# Nanobody variants against a Streptomyces PH domain-containing protein

The surface this nanobody covers is made mostly of β-strands, with a short loop, and it mixes hydrophobic side chains, charged groups and exposed backbone. It belongs to a PH domain-containing protein from Streptomyces, of which the sequence shown may be one domain.

Target sequence: MAVDRRNSVVVDINGVAFEDHGVSVDFSWEEIRSVHYKASGNGKALMVAVIHLDGGFFECAVEAKPRERLHQWFAHLAQVLGHYRPMG

Starting nanobody: EVQLVESGGGVVQPGGSLRLSCAASGFTLGDYRMSWVRQAPGKGPEWVSSIVESWGIPYYADSVKGRFTISRDNSKNTLYLQMNSLRPEDTALYYCAREDTRSLLNRIKSSQGTLVTVSS

The two are predicted to dock like this:
């Protein structure tokens, strides 16, 4: 789970869930084409994207405080996505 | 004034290839999610492929995956669709669309299109 003051990203057995400024969107693994993640351009945030099977694109950004937490989130995401999406 | 101008359509035999171009003006192509959409005679629009600049990720409908490649040339502000191993069912009007990534409402349609006919 990655969370800041306004946003969250959860990746678990049910799928991927975004919260973005009070708006929530949940994706089950069956409706997800792919999941991607990266650091924001300024290096302060985790960005996660879900590509839906119908061609839809959804993203959420979560600021890392302290900034070192970003590396912990990358490691955790790599591990969790490897578990639920072993083909990458 | 936002404009998208498609070109590169034509008649080709099954198994052939075509490359479509979509020249953008009035906006920077790389700031938006760009899509190719097609509409076969008597059918509704079908999403074909999209690319998201900020992620550099192309993705495709299952019906074209492995045969079509979406790309862009930012220096020419132009989107491309390389279509290989064409089949009769690929016959359609093809158009490009700009989608607004700052909004959850992302239904922007080009006003033109280019016809692709796959026929022996």
């Amino acid at each position: 789970m990655a969370v800041d003051r306004r946003n969250s990203v959860v990746v678990d057995i049910n799928g991927v869930a975004f919260e973005d400024h009070g708006v929530s969107v949940d994706f089950s693994w069956e409706e997800i084409r792919s999941v991607h993640y990266k650091a924001s351009g300024n290096g302060k945030a985790l960005m996660v994207a879900v590509i839906h099977l119908d061609g839809g694109f959804f993203e959420c950004a979560v600021e890392a405080k302290p900034r070192e937490r970003l590396h912990q989130w990358f490691a955790h995401l790599a591990q969790v996505l490897g578990h639920y999406r072993p083909m990458g | 004034e936002v404009q998208l101008v498609e070109s590169g359509g034509g008649v080709v035999q099954p198994g052939g290839s075509l490359r479509l171009s979509c020249a953008a003006s009035g906006f920077t192509l790389g700031d938006y999610r760009m899509s190719w959409v097609r509409q076969a005679p008597g059918k509704g629009p079908e999403w074909v492929s999209s690319i998201v600049e900020s992620w550099g990720i192309p993705y495709y409908a299952d019906s074209v995956k492995g045969r079509f490649t979406i790309s862009r040339d930012n220096s020419k502000n132009t989107l491309y669709l390389q279509m290989n191993s064409l089949r009769p069912e690929d016959t359609a009007l093809y158009y490009c669309a700009r989608e607004d990534t700052r909004s959850l409402l992302n239904r922007i349609k080009s006003s033109q299109g280019t016809l692709v006919t796959v026929s022996s």

All structures and binding effects here are computed, and none is measured. Numbering runs sequentially along each chain, not by an antibody scheme. Residues belong to the binder unless marked as the target's. Each trial is compared with the baseline, the best design up to that point.

## Trial 1: I57L

I57 rests against target H36, so what happens when it becomes its isomer, leucine?

Predicted affinity is higher, and I57L enters the baseline. L57 keeps the contact with target H36 and also reaches target I51. Moving the branch one carbon farther from the backbone probably lets the side chain span both.

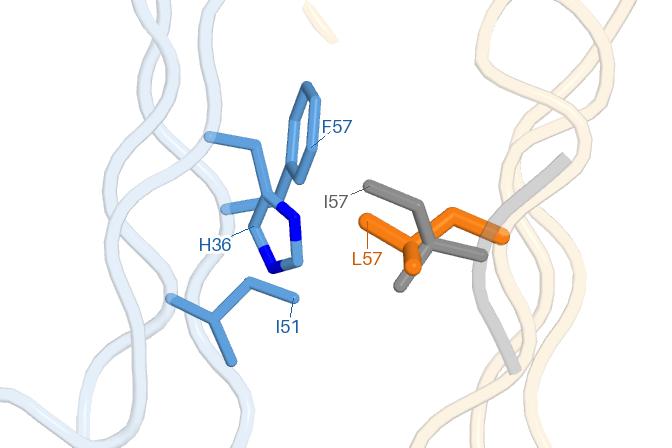
I57L, with the old side chain in gray, the new one in orange, and target H36, I51 and F57 in blue. Only one of the repeated predictions is pictured each time, with dashes for its possible hydrogen bonds; some don't hold up in repeat predictions, and the text doesn't count them.

## Trial 2: R33K/L57F

R33 hydrogen-bonds to the backbone of target G55 and lies against target F57, while L57 touches target H36 and I51. How do lysine and phenylalanine compare?

The variant is expected to be a much weaker binder and is dropped. It cannot be placed reliably on the target. The ring at 57 may crowd the interface, but the two substitutions are not tested apart here.

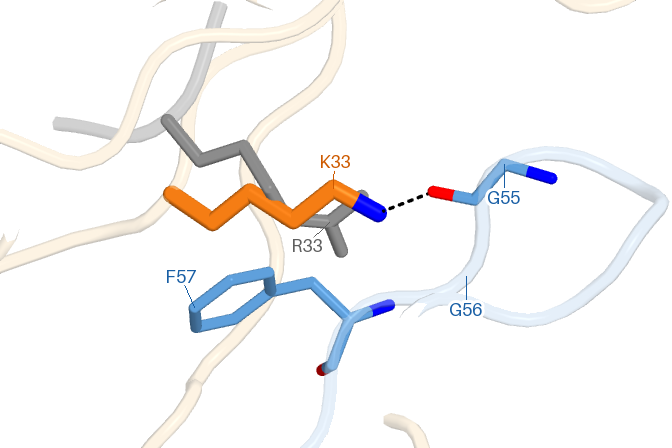
R33K beside target G55, G56 and F57.

## Trial 3: Y59A

Y59 lies against target I51 and G55 and hydrogen-bonds to that glycine's backbone. What does trimming it to alanine do?

This is expected to hurt greatly, so Y59 stays. No dependable model of the complex emerges. A methyl group probably cannot replace either the ring's broad surface or its hydrogen-bonding hydroxyl.

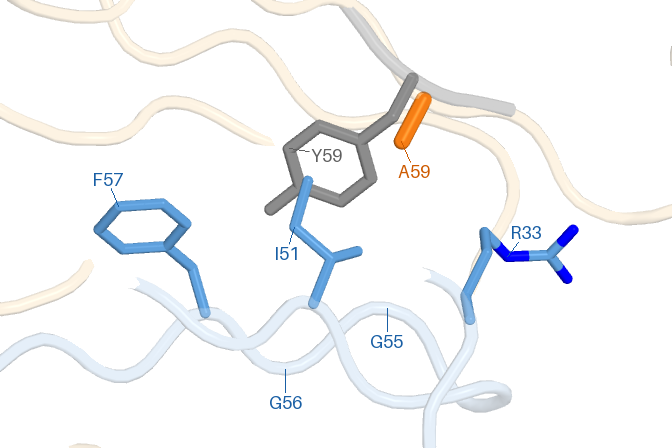
Y59A with target R33, I51, G55, G56 and F57.

## Trial 4: R33T/W55R/Y59D

R33 and Y59 both bond to the backbone of target G55. W55 touches target H36, Y37, K38, M47, V48, A49 and F57 and hydrogen-bonds to target E59. What follows when all three change?

Predicted affinity is far lower, and the baseline stands. The binding arrangement is uncertain. Replacing two aromatic rings with charged groups plausibly removes much hydrophobic contact, though no single substitution can be blamed.

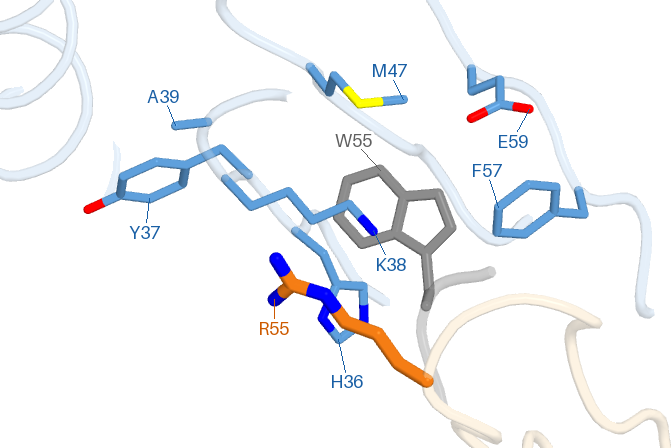
W55R, laid onto the earlier design's pose, with target H36, Y37, K38, A39, M47, F57 and E59.

## Trial 5: Y59K

How does lysine fare in place of Y59, against target I51 and G55?

A much weaker binder is expected, with no clear placement on the target, and tyrosine is kept. Lysine can donate hydrogen bonds, but it is flexible and charged. Together with the alanine result, this suggests that the site favors a rigid ring holding a donor in place.

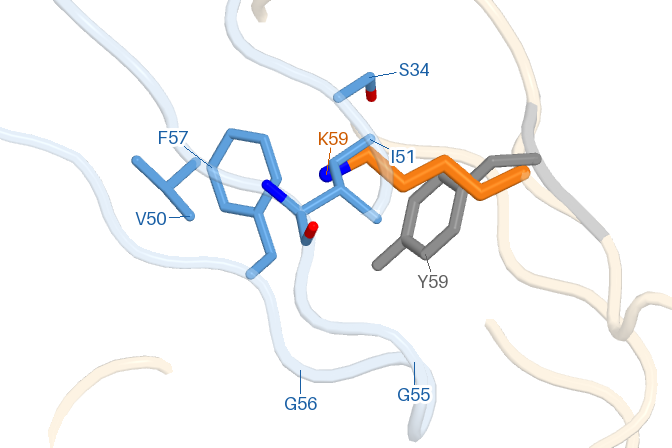
Y59K, laid onto the earlier design's pose, with target S34, V50, I51, G55, G56 and F57.

## Trial 6: L57Y

L57 spans target H36 and I51. What if tyrosine takes its place?

Predicted affinity is much lower, so leucine remains. There is no trustworthy structure from which to read new contacts. The space may be too tight for an aromatic ring, which would also fit the result with phenylalanine in trial 2.

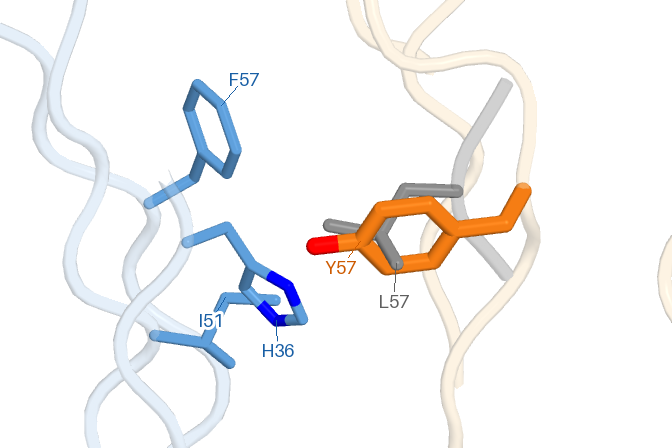
L57Y near target H36, I51 and F57.

## Trial 7: V52F/W55Q/L57V

V52 touches target F57, W55 covers the patch around target K38 and M47, and L57 meets target H36 and I51. What comes of enlarging the first and shrinking the other two?

The combination is expected to hurt severely and is set aside. The complex cannot be modelled with confidence. Loss of the tryptophan ring is a plausible cause, but crowding at 52 or shorter reach at 57 could contribute.

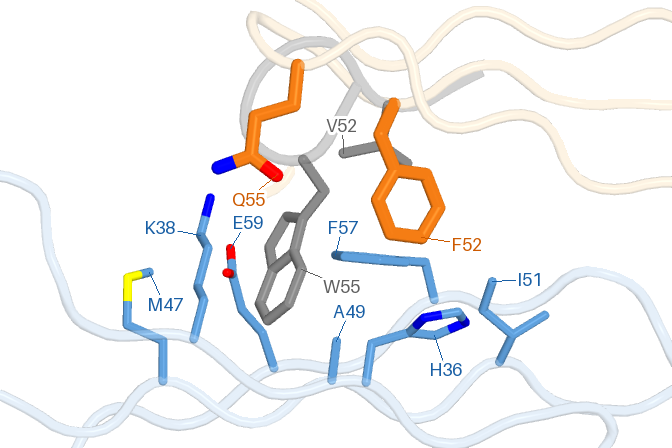
W55Q and V52F, laid onto the earlier design's pose, with target H36, K38, M47, A49, I51, F57 and E59.

## Trial 8: R33V

R33 contacts target F57 and bonds to the backbone of target G55. What is the effect of a small, nonpolar valine?

The variant is expected to be a stronger binder and becomes the baseline. V33 still touches target F57 but gives up the hydrogen bond, so contacts alone do not explain the gain. Arginine's bulky guanidinium group may cost more to accommodate than its bond repays.

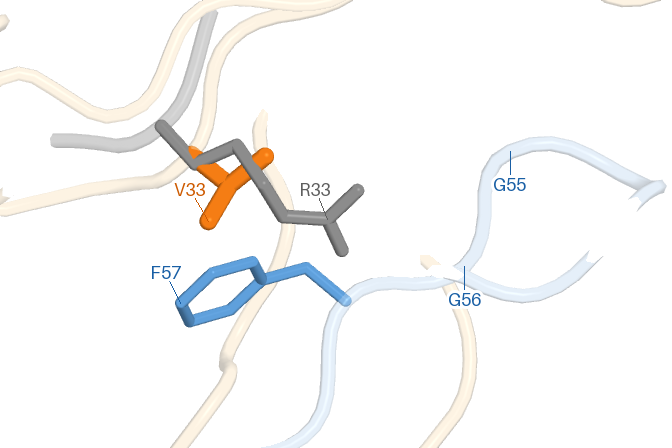
R33V beside target G55, G56 and F57.

## Trial 9: L105R

L105 has no consistent contact with the target. What does arginine do there?

Predicted affinity is about the same, and the baseline keeps leucine. R105 reaches target F58, but any benefit may be offset by the cost of restraining a long, charged side chain.

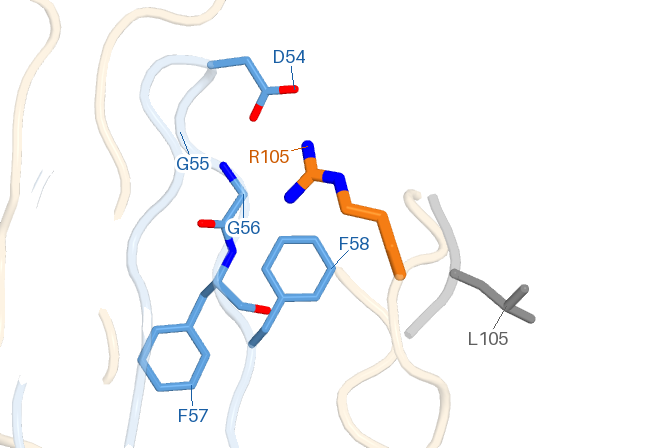
L105R with target D54, G55, G56, F57 and F58.

## Trial 10: L57P/R102Q/L104Y

L57 meets target H36 and I51, R102 has no regular partner on the target, and L104 touches target V25. How does the design respond to changing all three?

It is expected to be a far weaker binder, and none of the three is kept. Its position on the target is unresolved. Proline may distort the backbone at 57, or tyrosine may be too large at 104, but their effects cannot be separated.

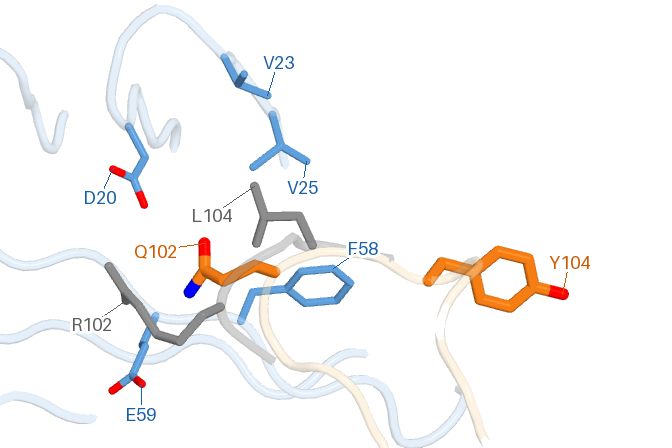
L104Y and R102Q, laid onto the earlier design's pose, with target D20, V23, V25, F58 and E59.

## Trial 11: L57I

With valine now at 33, L57 still touches target H36 and I51. What does a return to isoleucine do?

Predicted affinity is lower, so L57 stays. I57 reaches only target H36. This mirrors trial 1 and supports the inference that leucine's advantage in these designs comes from reaching target I51.

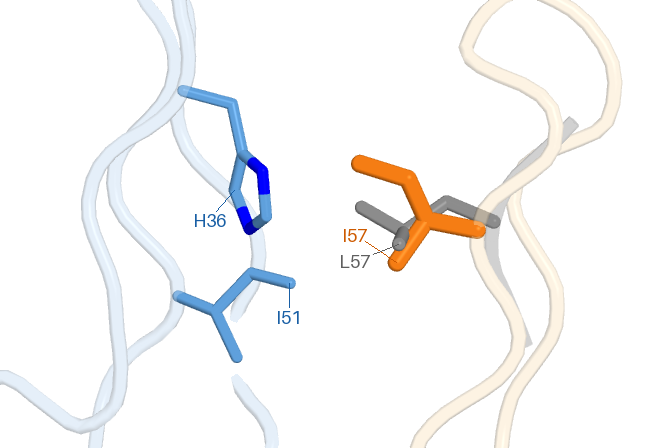
L57I next to target H36 and I51.

## Trial 12: L57I/P58I/S103G

L57 contacts target H36 and I51, whereas P58 and S103 make no lasting contact. What happens when isoleucine at 57 comes with substitutions at those two positions?

Together they are expected to help, and all three enter the baseline. I57 again touches only target H36, I58 has no stable partner, and G103 just grazes target F58.

These contacts do not explain the gain. Since L57I alone is expected to hurt, the benefit probably involves one or both of the other substitutions. Removing a proline and adding a glycine each free the backbone, which may let the binder settle more comfortably.

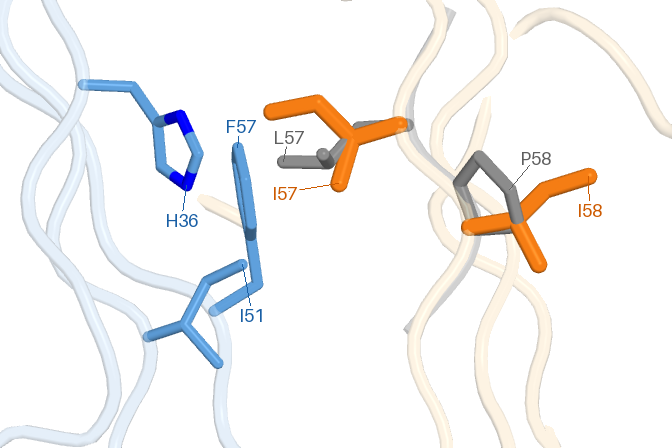
L57I and P58I with target H36, I51 and F57.

## Trial 13: V33R/I57L/T101L

V33 touches target F57, and I57 touches target H36. T101 lies against target F57 and E59, making two hydrogen bonds to the glutamate, one of them between backbones. What do these three substitutions do together?

A weaker binder is expected, and the baseline is unchanged. R33 and L57 only match their predecessors' contacts, while L101 loses both bonds and merely brushes target F57 and E59. The loss at 101 is a likely contributor, although trial 8 suggests that arginine at 33 may also cost something.

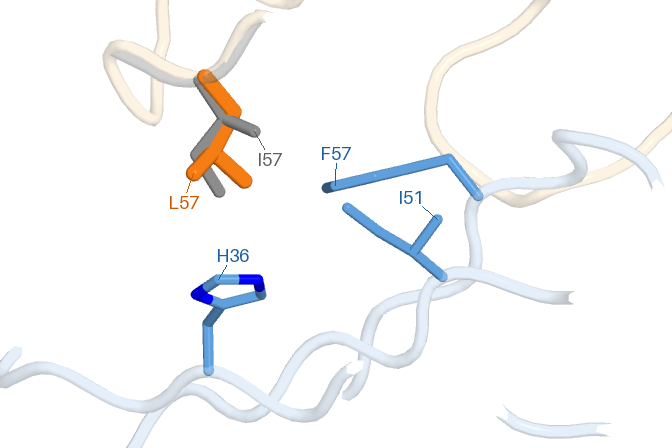
I57L near target H36, I51 and F57.

## Trial 14: W55K/T101I

W55 covers the strands around target K38 and M47, and both it and T101 touch target F57 and bond to target E59. How do lysine and isoleucine serve instead?

Predicted affinity is far lower, and the pair is discarded. No reliable binding geometry is found. Lysine lacks the broad ring and isoleucine lacks the hydroxyl, so either could matter. Each variant so far without W55 fares very poorly, but each also carries other substitutions.

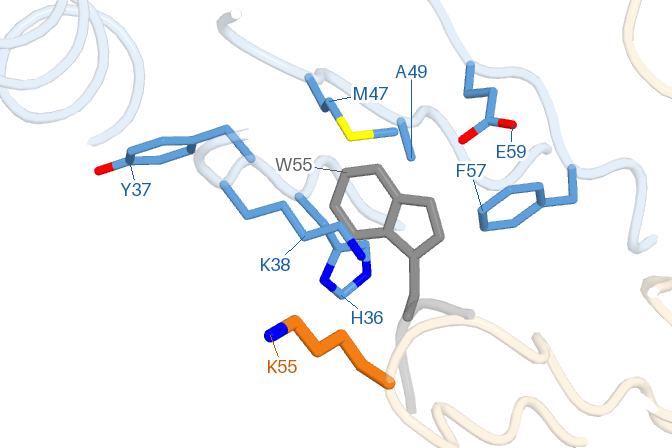
W55K, laid onto the earlier design's pose, with target H36, Y37, K38, M47, A49, F57 and E59.

## Trial 15: I57L

I57 contacts target H36 in a baseline that now includes I58 and G103. How does leucine alone compare in this setting?

It is expected to make little difference, so I57 remains. L57 touches target H36 without reaching target I51, which may be why its earlier advantage disappears. Elsewhere, L104 gains contacts with target F18 and D20, without a clear net benefit.

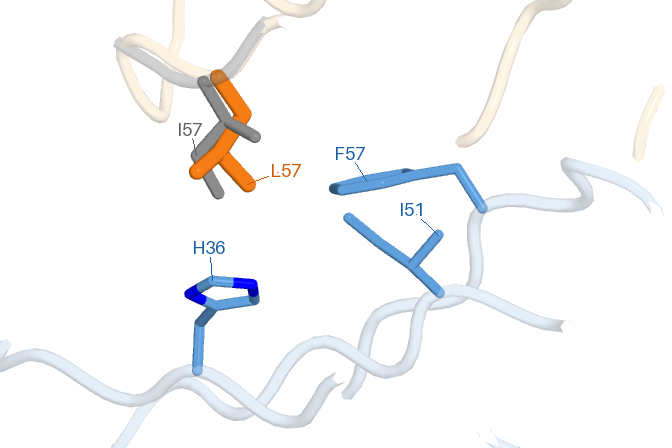
I57L alongside target H36, I51 and F57.

## Trial 16: V33K/I108V

V33 sits against target F57, while I108 has no persistent contact with the target. What results from lysine at 33 and valine at 108?

Predicted affinity is higher, and both are carried forward. K33 keeps the contact with target F57 and hydrogen-bonds to the backbone of target G55, while V108 stays out of regular contact. L104 also picks up target F18 and D20, and N106 bonds to the backbone of target F57.

Lysine may supply arginine's original bond with a smaller head group that fits more easily. An indirect contribution from V108 cannot be excluded.

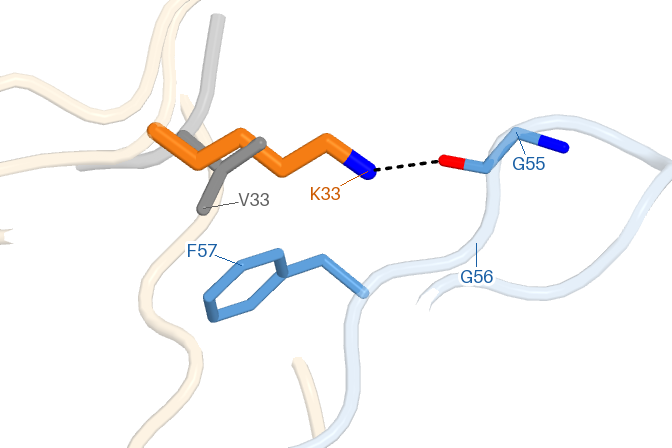
V33K beside target G55, G56 and F57.

## Trial 17: L104D

L104 now nestles among target F18, D20, V23 and V25. What happens with aspartate, similar in shape but negatively charged?

The substitution is expected to hurt greatly, so L104 is retained. D104 holds no stable contact, and N106 loses its bond to target F57, although the backbone of Y60 gains one to target R33. A carboxylate probably suits this largely hydrophobic patch poorly and may be repelled by target D20.

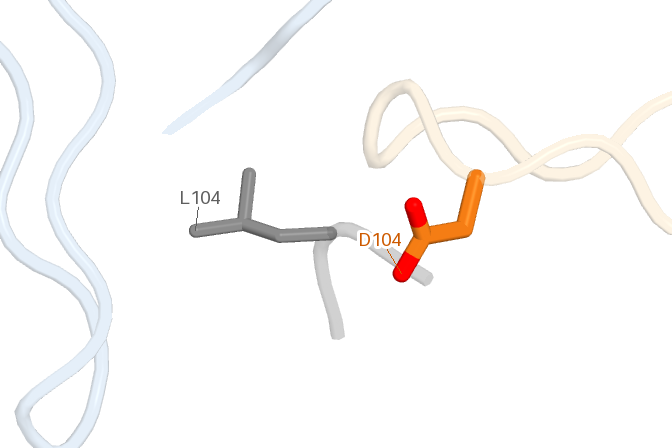
L104D, with the old binder laid onto the new pose and no target residue close enough to draw.

## Trial 18: L105R

In the current baseline, L105 touches target V23. What does arginine do here?

The variant is expected to bind about as well, and leucine stays. R105 also touches target V23. Its hydrocarbon stem may stand in for leucine while the charge remains in water.

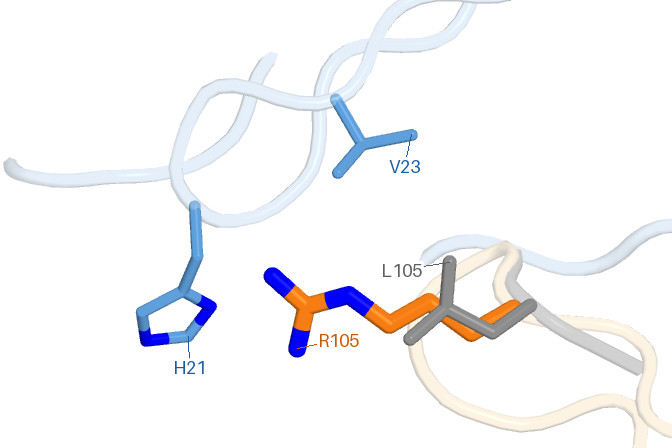
L105R with target H21 and V23.

## Trial 19: T101L

T101 contacts target F57 and E59 and hydrogen-bonds to the latter. What is the effect of leucine with no accompanying substitution?

Predicted affinity is lower, so threonine is kept. L101 touches target F57 but loses target E59, and N106 no longer bonds to the target backbone. In line with trial 13, a small hydroxyl-bearing residue seems to suit the glutamate and may help position the rest of the binder loop.

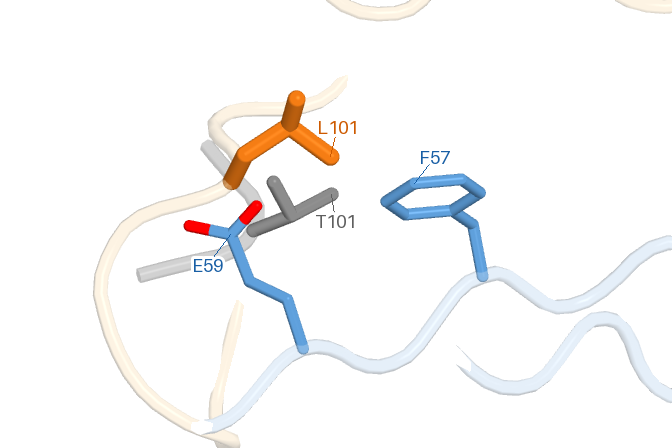
T101L next to target F57 and E59.

## The best design and what the target favors

The best design is the baseline set in trial 16. It differs from the start by R33K/P58I/S103G/I108V and is expected to be a much stronger binder, with a confidently modelled interface.

Final nanobody: EVQLVESGGGVVQPGGSLRLSCAASGFTLGDYKMSWVRQAPGKGPEWVSSIVESWGIIYYADSVKGRFTISRDNSKNTLYLQMNSLRPEDTALYYCAREDTRGLLNRVKSSQGTLVTVSS

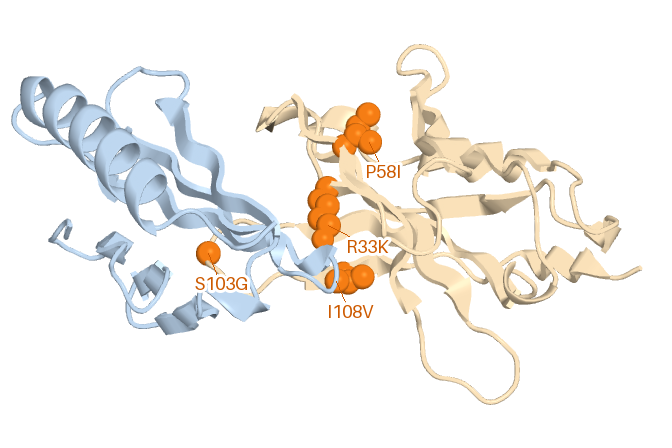
The final complex, with the target in pale blue, the binder in pale orange and side chains that differ from the start as orange spheres.

The predictions favor an aromatic center. W55 covers the target strands from H36 to K38 and M47 to A49 and bonds to target E59, while Y59 lies on target I51 and bonds to the backbone of target G55. Single substitutions support the need for tyrosine at 59, whereas the case for W55 rests on its contacts and on combined substitutions.

Around that center, the predictions favor isoleucine or leucine at 57 against target H36 and I51, threonine at 101 beside target E59, and leucine at 104 on the patch around target F18, V23 and V25. At 33, next to target F57, valine is preferred to arginine, and lysine does better still when paired with V108. I58 and G103 are favored as part of a combination, perhaps through backbone shape, and position 105 accepts leucine or arginine.

The modelled interface also includes V52 against target F57, N106 bonded to that residue's backbone, W47 against target R33, D54 and G55, and a salt bridge from D62 to target R33. None of these binder positions is varied alone.

The predictions argue against an aromatic ring at 57, alanine or lysine at 59, leucine at 101, aspartate at 104 and combinations that remove W55. They also favor judging each substitution in its setting, since an added contact does not always raise predicted affinity.